User: What surface of this Croceicoccus cupin does the nanobody cover?

Target: MVVVSESDVMVREPPPHGAIGMSTAYRISDAAPQPRTMEFRRRVLDVGAAIGEHPISHDEVYYVTAGEGVVISDGVEAALKPGMAAYLYEGAVVGMRQTGDAPLSIIIAYPVAAK

Starting nanobody: QVQLQESGGGLVQAGGSLRLSCAVSGITFSTLNMYWYRQAPGKQRELVAIITKKGVANYADSAKGRFTISRDNTKNTVYLQMDNLKPEDTAVYYCNAFGGGAFYWGQGTQVTVSS

This is the structural model for those sequences.
Amino acid sequence: MVVVSESDVMVREPPPHGAIGMSTAYRISDAAPQPRTMEFRRRVLDVGAAIGEHPISHDEVYYVTAGEGVVISDGVEAALKPGMAAYLYEGAVVGMRQTGDAPLSIIIAYPVAAK
Amino acid sequence: QVQLQESGGGLVQAGGSLRLSCAVSGITFSTLNMYWYRQAPGKQRELVAIITKKGVANYADSAKGRFTISRDNTKNTVYLQMDNLKPEDTAVYYCNAFGGGAFYWGQGTQVTVSS
């Protein structure tokens, strides 16, 4: 069992995938030893920030814990607010935009290939 | 009926400048987050610039230092000033808005940069 405080894995960085603005990443699953079979992260997008549209190589979940945003999947847009999640399918072109007056906090979870 | 109408596209030589405009009608403009996207032939659509309803502006790395997004709430218009244009900037540019839980797209304006 590995127990993680997210404050120990905090990184200030641009959002991934050719993104816009800045974010705070909490790379929670990085504390687990390799090999591991899933990733679990929290990311806070600043006001006016976005994760760039990119193809995903696995199924993925975005779950909103605070703020508001828009998820994009294959050009289809959906608004997300706290308590909402998007289940995203392998092969989709996916992005996320912060849209409300406050930073957008999302939990990101996805499987990794077992090796 | 909400309408987004882009204008200001055209043919320009490399190193030149263009100013794109997007006029918005049928909705309260001051409540909208405004976005510029572009799509080149055979490529994925990419987000170029964001300006939030509170005036926070952010840019993709490809646009930083060359493009400026602005808004004029008295004219219900968002602008993209594009300076030092390159052939790689050739694309259809789309205005996008988000507000009141809904998304709106313009029809696009062609920008062509010759060498």
């Amino acid at each position: 069992m590995v127990v993680v405080s997210e404050s120990d894995v905090m990184v200030r960085e641009p959002p991934p995938h050719g993104a816009i603005g800045m974010s705070t990443a909490y790379r929670i699953s990085d504390a687990a030893p390799q090999p591991r079979t899933m990733e679990f992260r929290r990311r806070v997008l600043d006001v006016g920030a976005a994760i760039g549209e990119h193809p995903i190589s696995h199924d993925e979940v975005y779950y909103v814990t605070a703020g508001e945003g828009v998820v994009i999947s294959d050009g289809v847009e959906a608004a997300l607010k706290p308590g909402m999640a998007a289940y995203l399918y392998e092969g989709a072109v996916v992005g996320m935009r912060q849209t409300g007056d406050a930073p957008l906090s999302i939990i990101i979870a996805y499987p990794v290939a077992a090796k | 009926q909400v309408q987004l109408q882009e204008s200001g596209g055209g043919l320009v030589q490399a190193g030149g400048s263009l100013r794109l405009s997007c006029a918005v009608s049928g909705i309260t403009f001051s409540t909208l987050n405004m976005y510029w996207y572009r799509q080149a032939p055979g490529k994925q659509r990419e987000l170029v610039a964001i300006i939030t309803k509170k005036g926070v502006a952010n840019y993709a790395d490809s646009a930083k230092g060359r493009f400026t997004i602005s808004r004029d709430n008295t004219k219900n218009t968002v602008y993209l000033q594009m300076d030092n244009l390159k052939p790689e900037d050739t694309a259809v540019y789309y205005c996008n808005a988000f507000g009141g839980g809904a998304f709106y797209w313009g029809q696009g304006t062609q920008v062509t940069v010759s060498s």

Expert: It covers several strands and adjoining loops, with hydrophobic spots at target Ile20, Val47 and Val70 and charges at Glu53, Glu77, Arg97 and Asp101. Every structure and binding effect here is computed, not measured. Numbering is sequential along each chain, without an antibody scheme.

User: What does Asn96Phe do in CDR3?

Expert: It causes a large predicted loss. Asn96 hydrogen-bonds to target Arg97, whereas the variant has no reliable placement. Phenylalanine cannot form that bond and may be too bulky here.

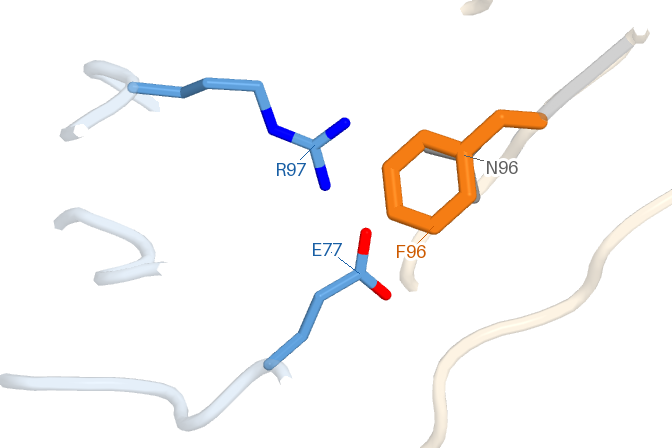
Asn96Phe overlaid on the earlier pose, with the old side chain gray, the new one orange, and target Glu77 and Arg97 blue. These views use one predicted model apiece and draw its polar contacts as dashes; the discussion ignores those that don't recur across predictions.

User: And Asn58His/Tyr59Ile in CDR2?

Expert: Predicted binding is much weaker. Asn58 rests against target Ile20 and Gly21 and hydrogen-bonds to the Gly48 backbone, while Tyr59 grazes target Ala19 and Ile20. The new pose is uncertain, and neither substitution can be blamed alone.

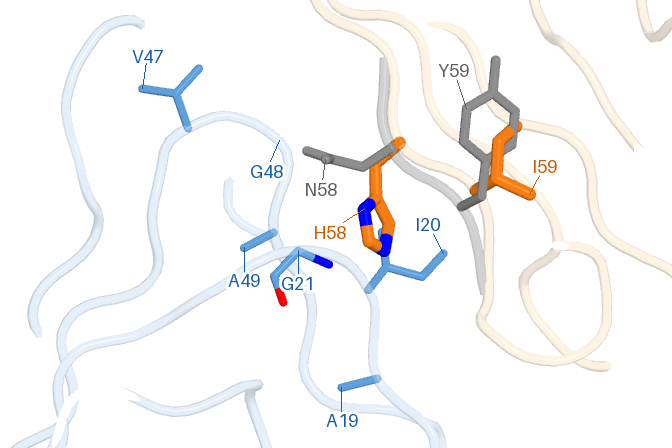
Asn58His/Tyr59Ile overlaid on the earlier pose, near target Ala19, Ile20, Gly21 and Gly48.

User: What about Val56Ser/Phe103Tyr?

Expert: The predicted effect is strongly negative. Val56 in CDR2 meets target Val47, and Phe103 in CDR3 lies against target Val70, Glu77 and Ala78. Added polarity may disturb this packing, but no dependable pose emerges to show it.

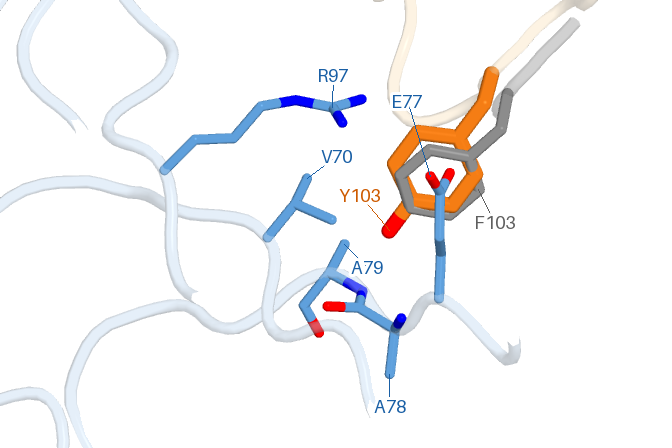
Phe103Tyr with target Val70, Glu77 and Ala78.

User: How does Tyr35Glu fare in CDR1?

Expert: It brings a large predicted loss. Tyr35 lies against target Arg97, and the variant cannot be placed with confidence. Although glutamate complements arginine's charge, the ring's broad surface may matter more.

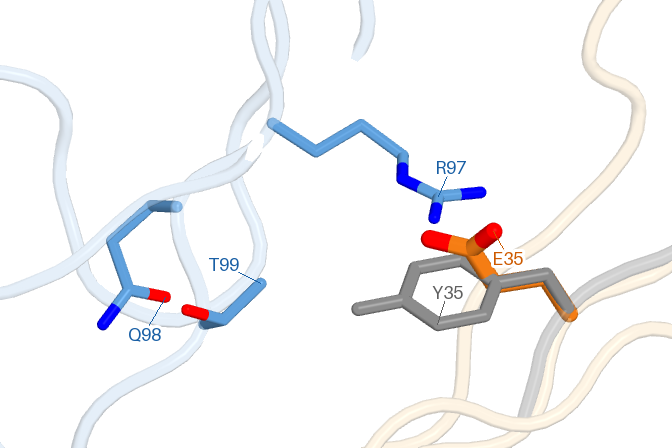
Tyr35Glu overlaid on the earlier pose, near target Arg97, Gln98 and Thr99.

User: And Lys53Arg in CDR2?

Expert: Predicted binding is stronger, making this the running best. Both side chains form a salt bridge with target Asp101. Arginine's flat guanidinium group may offer the carboxylate better hydrogen-bonding geometry.

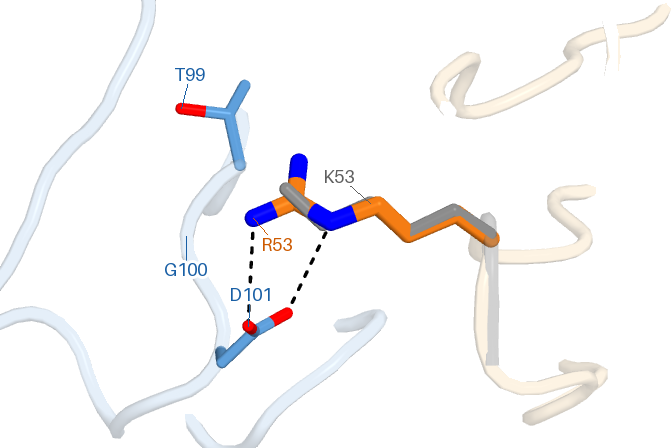
Lys53Arg with target Thr99, Gly100 and Asp101.

User: What happens with Tyr35Asn/Thr52Ser?

Expert: Predicted binding is far weaker. Tyr35 contacts target Arg97, while Thr52 in CDR2 only brushes target Val47 and Gly48. Losing the ring is a plausible cause, but the substitutions come together and the new pose is unreliable.

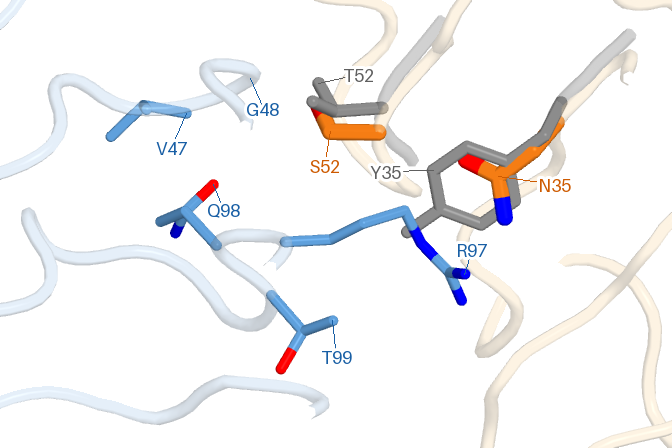
Tyr35Asn/Thr52Ser with target Val47, Gly48 and Arg97.

User: What about Arg53Glu?

Expert: The predicted effect is negative, so Arg53 stays. Its salt bridge with target Asp101 gives way to two neighbouring negative charges, which probably repel.

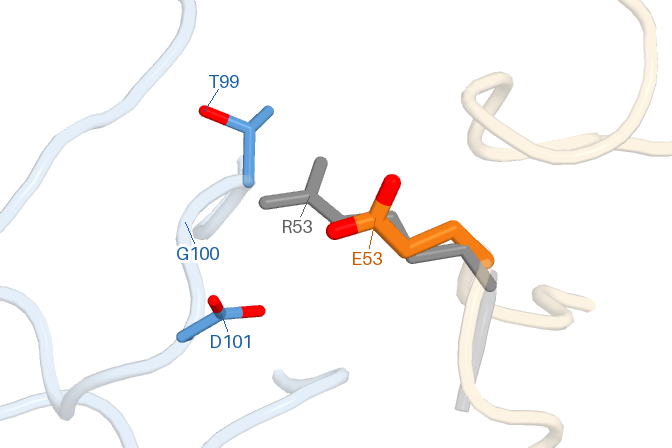
Arg53Glu with target Gly100 and Asp101.

User: And Tyr59Thr?

Expert: This is a predicted gain, and Thr59 joins Arg53 in the running best. Tyrosine skims target Ala19 and Ile20, and threonine skims only Ile20. Such faint contacts do not explain the improvement.

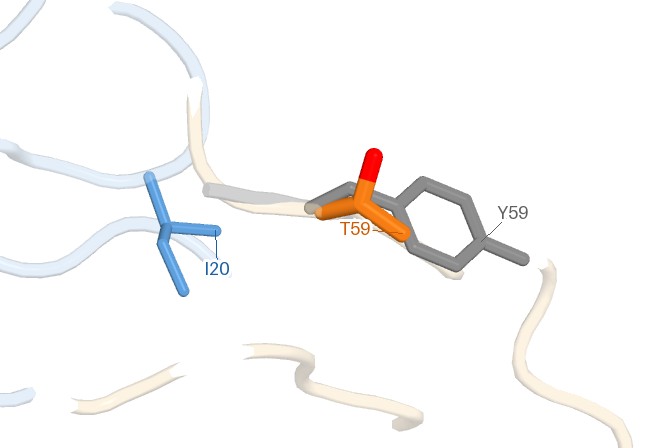
Tyr59Thr with target Ile20.

User: How does Tyr35His/Thr59Ala compare?

Expert: It gives a large predicted loss. His35 still lies against target Arg97, and Ala59 still grazes target Ile20, so the contacts leave the result unexplained. Histidine's smaller, more polar ring may suit arginine less, but its effect is not isolated.

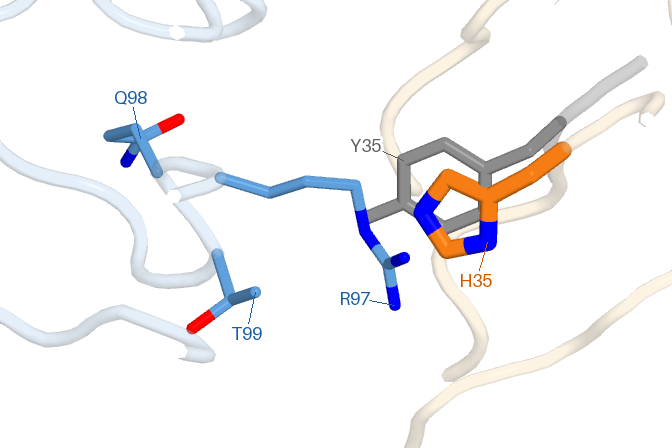
Tyr35His with target Arg97, Gln98 and Thr99.

User: What does Asn58Ser do?

Expert: Predicted binding weakens. Serine keeps the hydrogen bond to the target's Gly48 backbone but loses the packing against Ile20 and Gly21. That fits its shorter reach, though length alone may not account for the outcome.

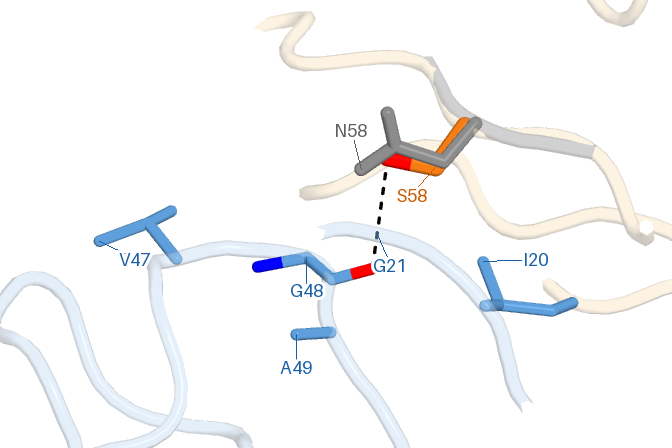
Asn58Ser with target Ile20, Gly21 and Gly48.

User: And Thr28Ser in CDR1?

Expert: Predicted binding is essentially unchanged, and Thr28 stays. Neither residue makes lasting contact with the target, so removing a methyl group probably matters little.

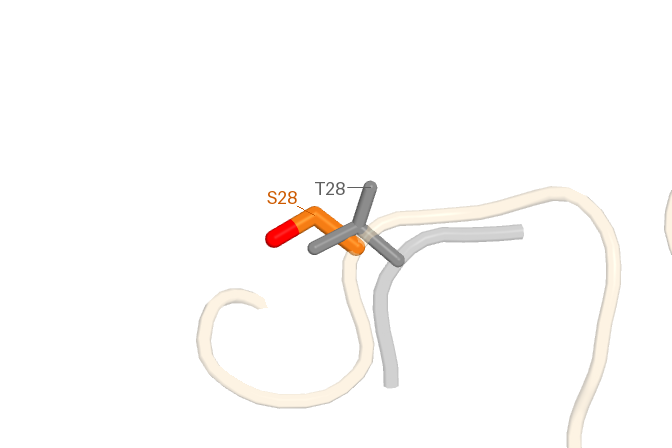
Thr28Ser, with no target residue close enough to draw.

User: What about Asn96Thr?

Expert: The predicted effect is neutral, leaving the running best as it is. The hydrogen bond to target Arg97 disappears, and binder Trp105 stops packing against target Glu77. Possibly in compensation, framework Arg45 gains packing against target Glu53 and a salt bridge with Glu77, although it also nears the positive Arg97.

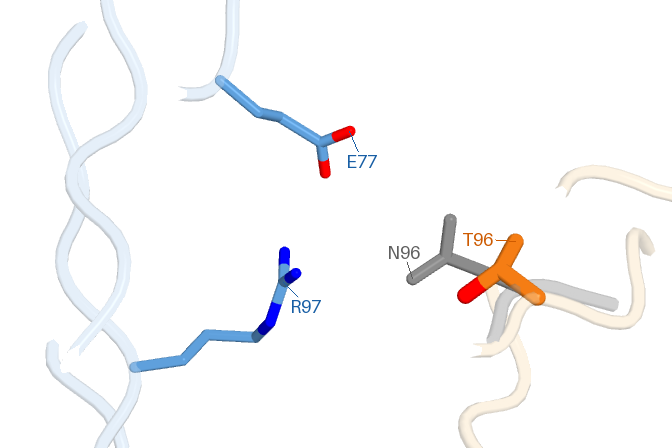
Asn96Thr with target Glu77 and Arg97.

User: How does Phe98Tyr/Phe103Leu fare in CDR3?

Expert: Predicted binding stays about level, and neither is kept. Tyr98 retains target Val70 and Thr99 but loses Ala79, while the smaller Leu103 retains only target Glu77. Other contacts may offset this: binder Tyr37 settles against target Arg97, and binder Arg45 pairs with target Glu77.

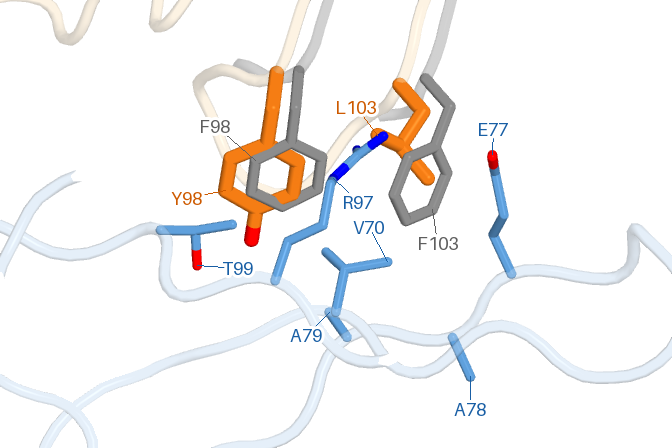
Phe98Tyr/Phe103Leu with target Val70, Glu77, Ala79 and Thr99.

User: And Arg53Pro/Asn58Gly?

Expert: There is little predicted change, so the running best holds. Pro53 gives up the salt bridge to target Asp101, and Gly58 merely brushes target Ile20. Binder Asn33 also loses its hydrogen bond to the target's Thr99 backbone, and binder Lys54 its contact with Asp101. The contacts do not explain why this is tolerated, but it suggests that neither Arg53 nor Asn58 is indispensable.

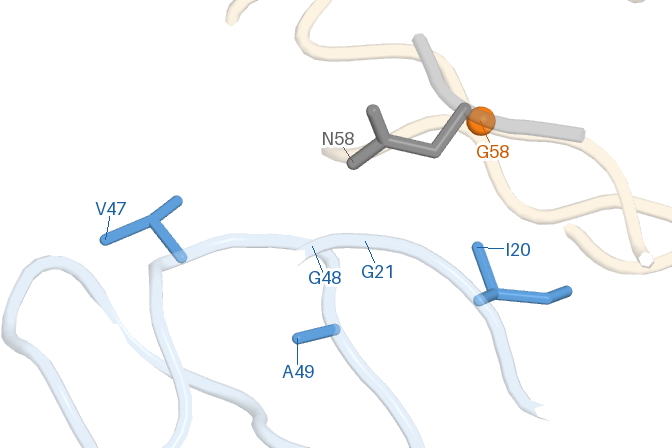
Asn58Gly with target Ile20, Gly21 and Gly48.

User: What does Thr59Ile do?

Expert: Its predicted effect is neutral, and Thr59 remains. Both branched side chains only graze target Ile20, so threonine's hydroxyl appears unnecessary.

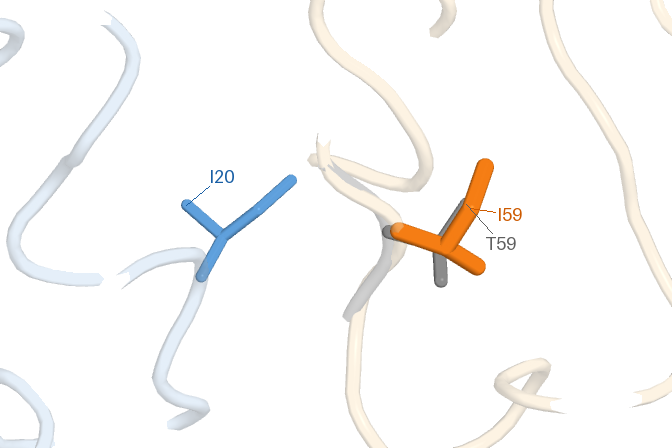
Thr59Ile with target Ile20.

User: What about Asn96Thr/Phe98Trp?

Expert: The predicted effect is positive, and both enter the running best. Thr96 drops the hydrogen bond to target Arg97, while Trp98 covers target Val70, Ala79 and Thr99, as phenylalanine does. Binder Phe103 trades target Val70 and Ala78 for Arg97. Target Glu77 gains a salt bridge from binder Arg45 and loses a hydrogen bond from binder Trp105. Since Asn96Thr alone is neutral, tryptophan probably contributes, perhaps by rearranging its neighbours in combination with Thr96.

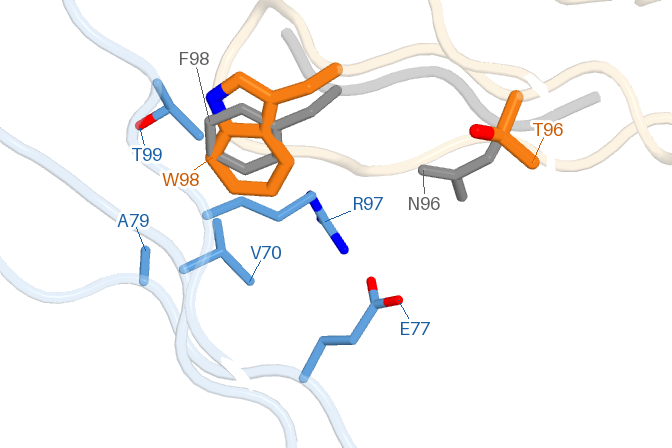
Asn96Thr/Phe98Trp with target Val70, Glu77, Ala79, Arg97 and Thr99.

User: And Tyr35Trp?

Expert: Predicted binding is weaker. Trp35 reaches target Thr99 as well as Arg97, binder Tyr37 gains contacts with target Glu53 and Arg97, and binder Phe103 regains target Val70. However, binder Ile50 loses target Ile20. The larger ring may shift the fit in a way the extra contacts cannot repay.

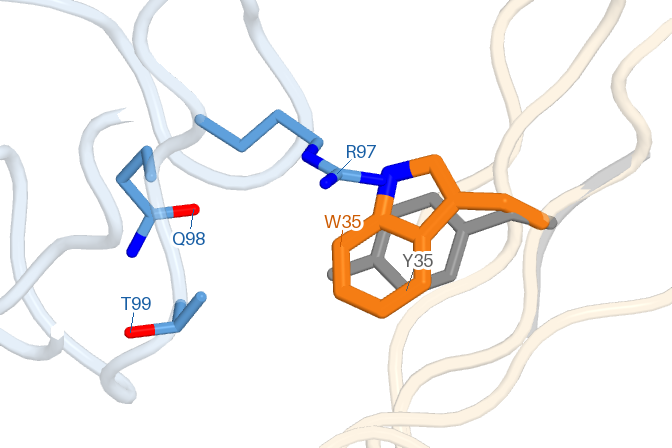
Tyr35Trp with target Arg97, Gln98 and Thr99.

User: How does Trp98Asn compare?

Expert: Predicted binding is about the same, and Trp98 stays. Asn98 keeps only target Thr99, but binder Phe103 leaves target Arg97 to cover Val70, Ala78 and Ala79, while binder Arg45 loses its bridge to target Glu77. The neighbouring ring seems to take over the hydrophobic patch, so bulk at position 98 appears optional.

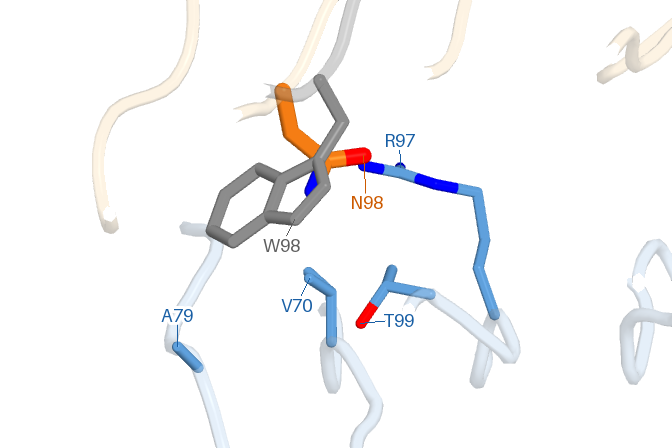
Trp98Asn with target Val70, Ala79 and Thr99.

User: What happens with Tyr35Trp/Trp98Phe?

Expert: The design shows a predicted loss. Trp35 again adds target Thr99 while binder Ile50 loses target Ile20, and Phe98 misses target Ala79. Binder Tyr37 and Trp105 gain hydrogen bonds to target Glu53 and Glu77 respectively, and binder Phe103 regains target Val70. The resemblance to Tyr35Trp alone points toward that substitution.

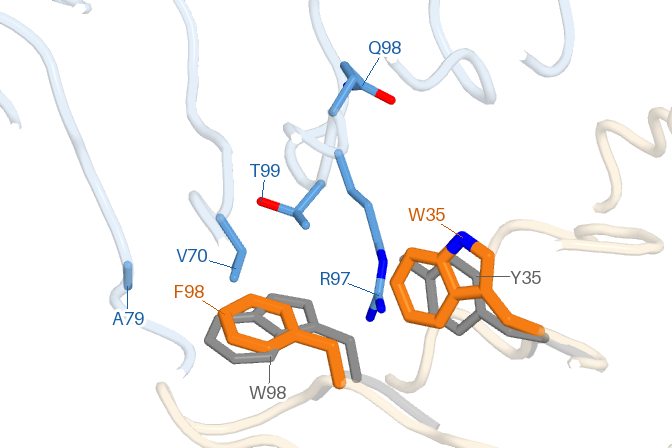
Tyr35Trp/Trp98Phe with target Val70, Ala79, Arg97 and Thr99.

User: Which design is best overall?

Expert: The one carrying Lys53Arg/Tyr59Thr/Asn96Thr/Phe98Trp. Its predicted binding is much stronger than the starting nanobody's, and its interface is modelled with confidence.

Its sequence is: QVQLQESGGGLVQAGGSLRLSCAVSGITFSTLNMYWYRQAPGKQRELVAIITRKGVANTADSAKGRFTISRDNTKNTVYLQMDNLKPEDTAVYYCTAWGGGAFYWGQGTQVTVSS

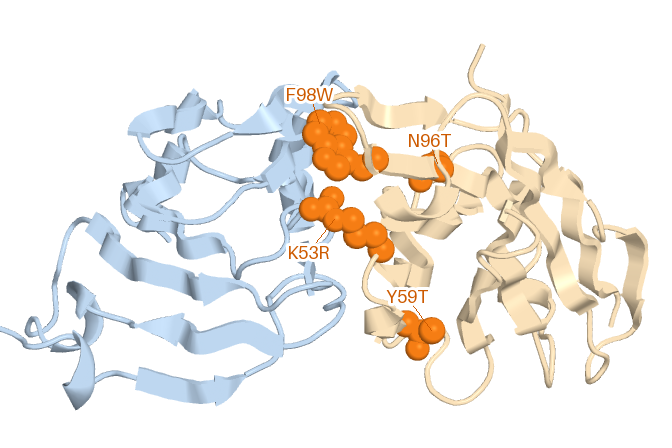
The whole final complex, with the target pale blue, the binder pale orange, and side chains that differ from the start as orange spheres.

User: What does this target want from a binder?

Expert: The predictions most consistently favor tyrosine at binder position 35, against target Arg97: every design replacing it fares worse. At 53 they favor arginine over lysine or glutamate, facing target Asp101. At 58 they prefer asparagine to serine beside target Ile20 and Gly48, although proline at 53 with glycine at 58 is tolerated. Position 59 suits threonine or isoleucine despite scant contact.

In CDR3, they favor a small residue at 96 and an aromatic ring over target Val70, supplied from 98 or 103, with Thr96 and Trp98 a favorable pair. The best design also keeps binder Leu47, Ile50 and Ala60 around target Ile20, binder Val56 against target Val47, and polar links from binder Asn33, Tyr37 and Arg45, though none of these is varied alone.

The predictions disfavor replacing binder Tyr35, putting phenylalanine at 96, or placing a negative charge beside target Asp101, as well as the pairs Asn58His/Tyr59Ile and Val56Ser/Phe103Tyr.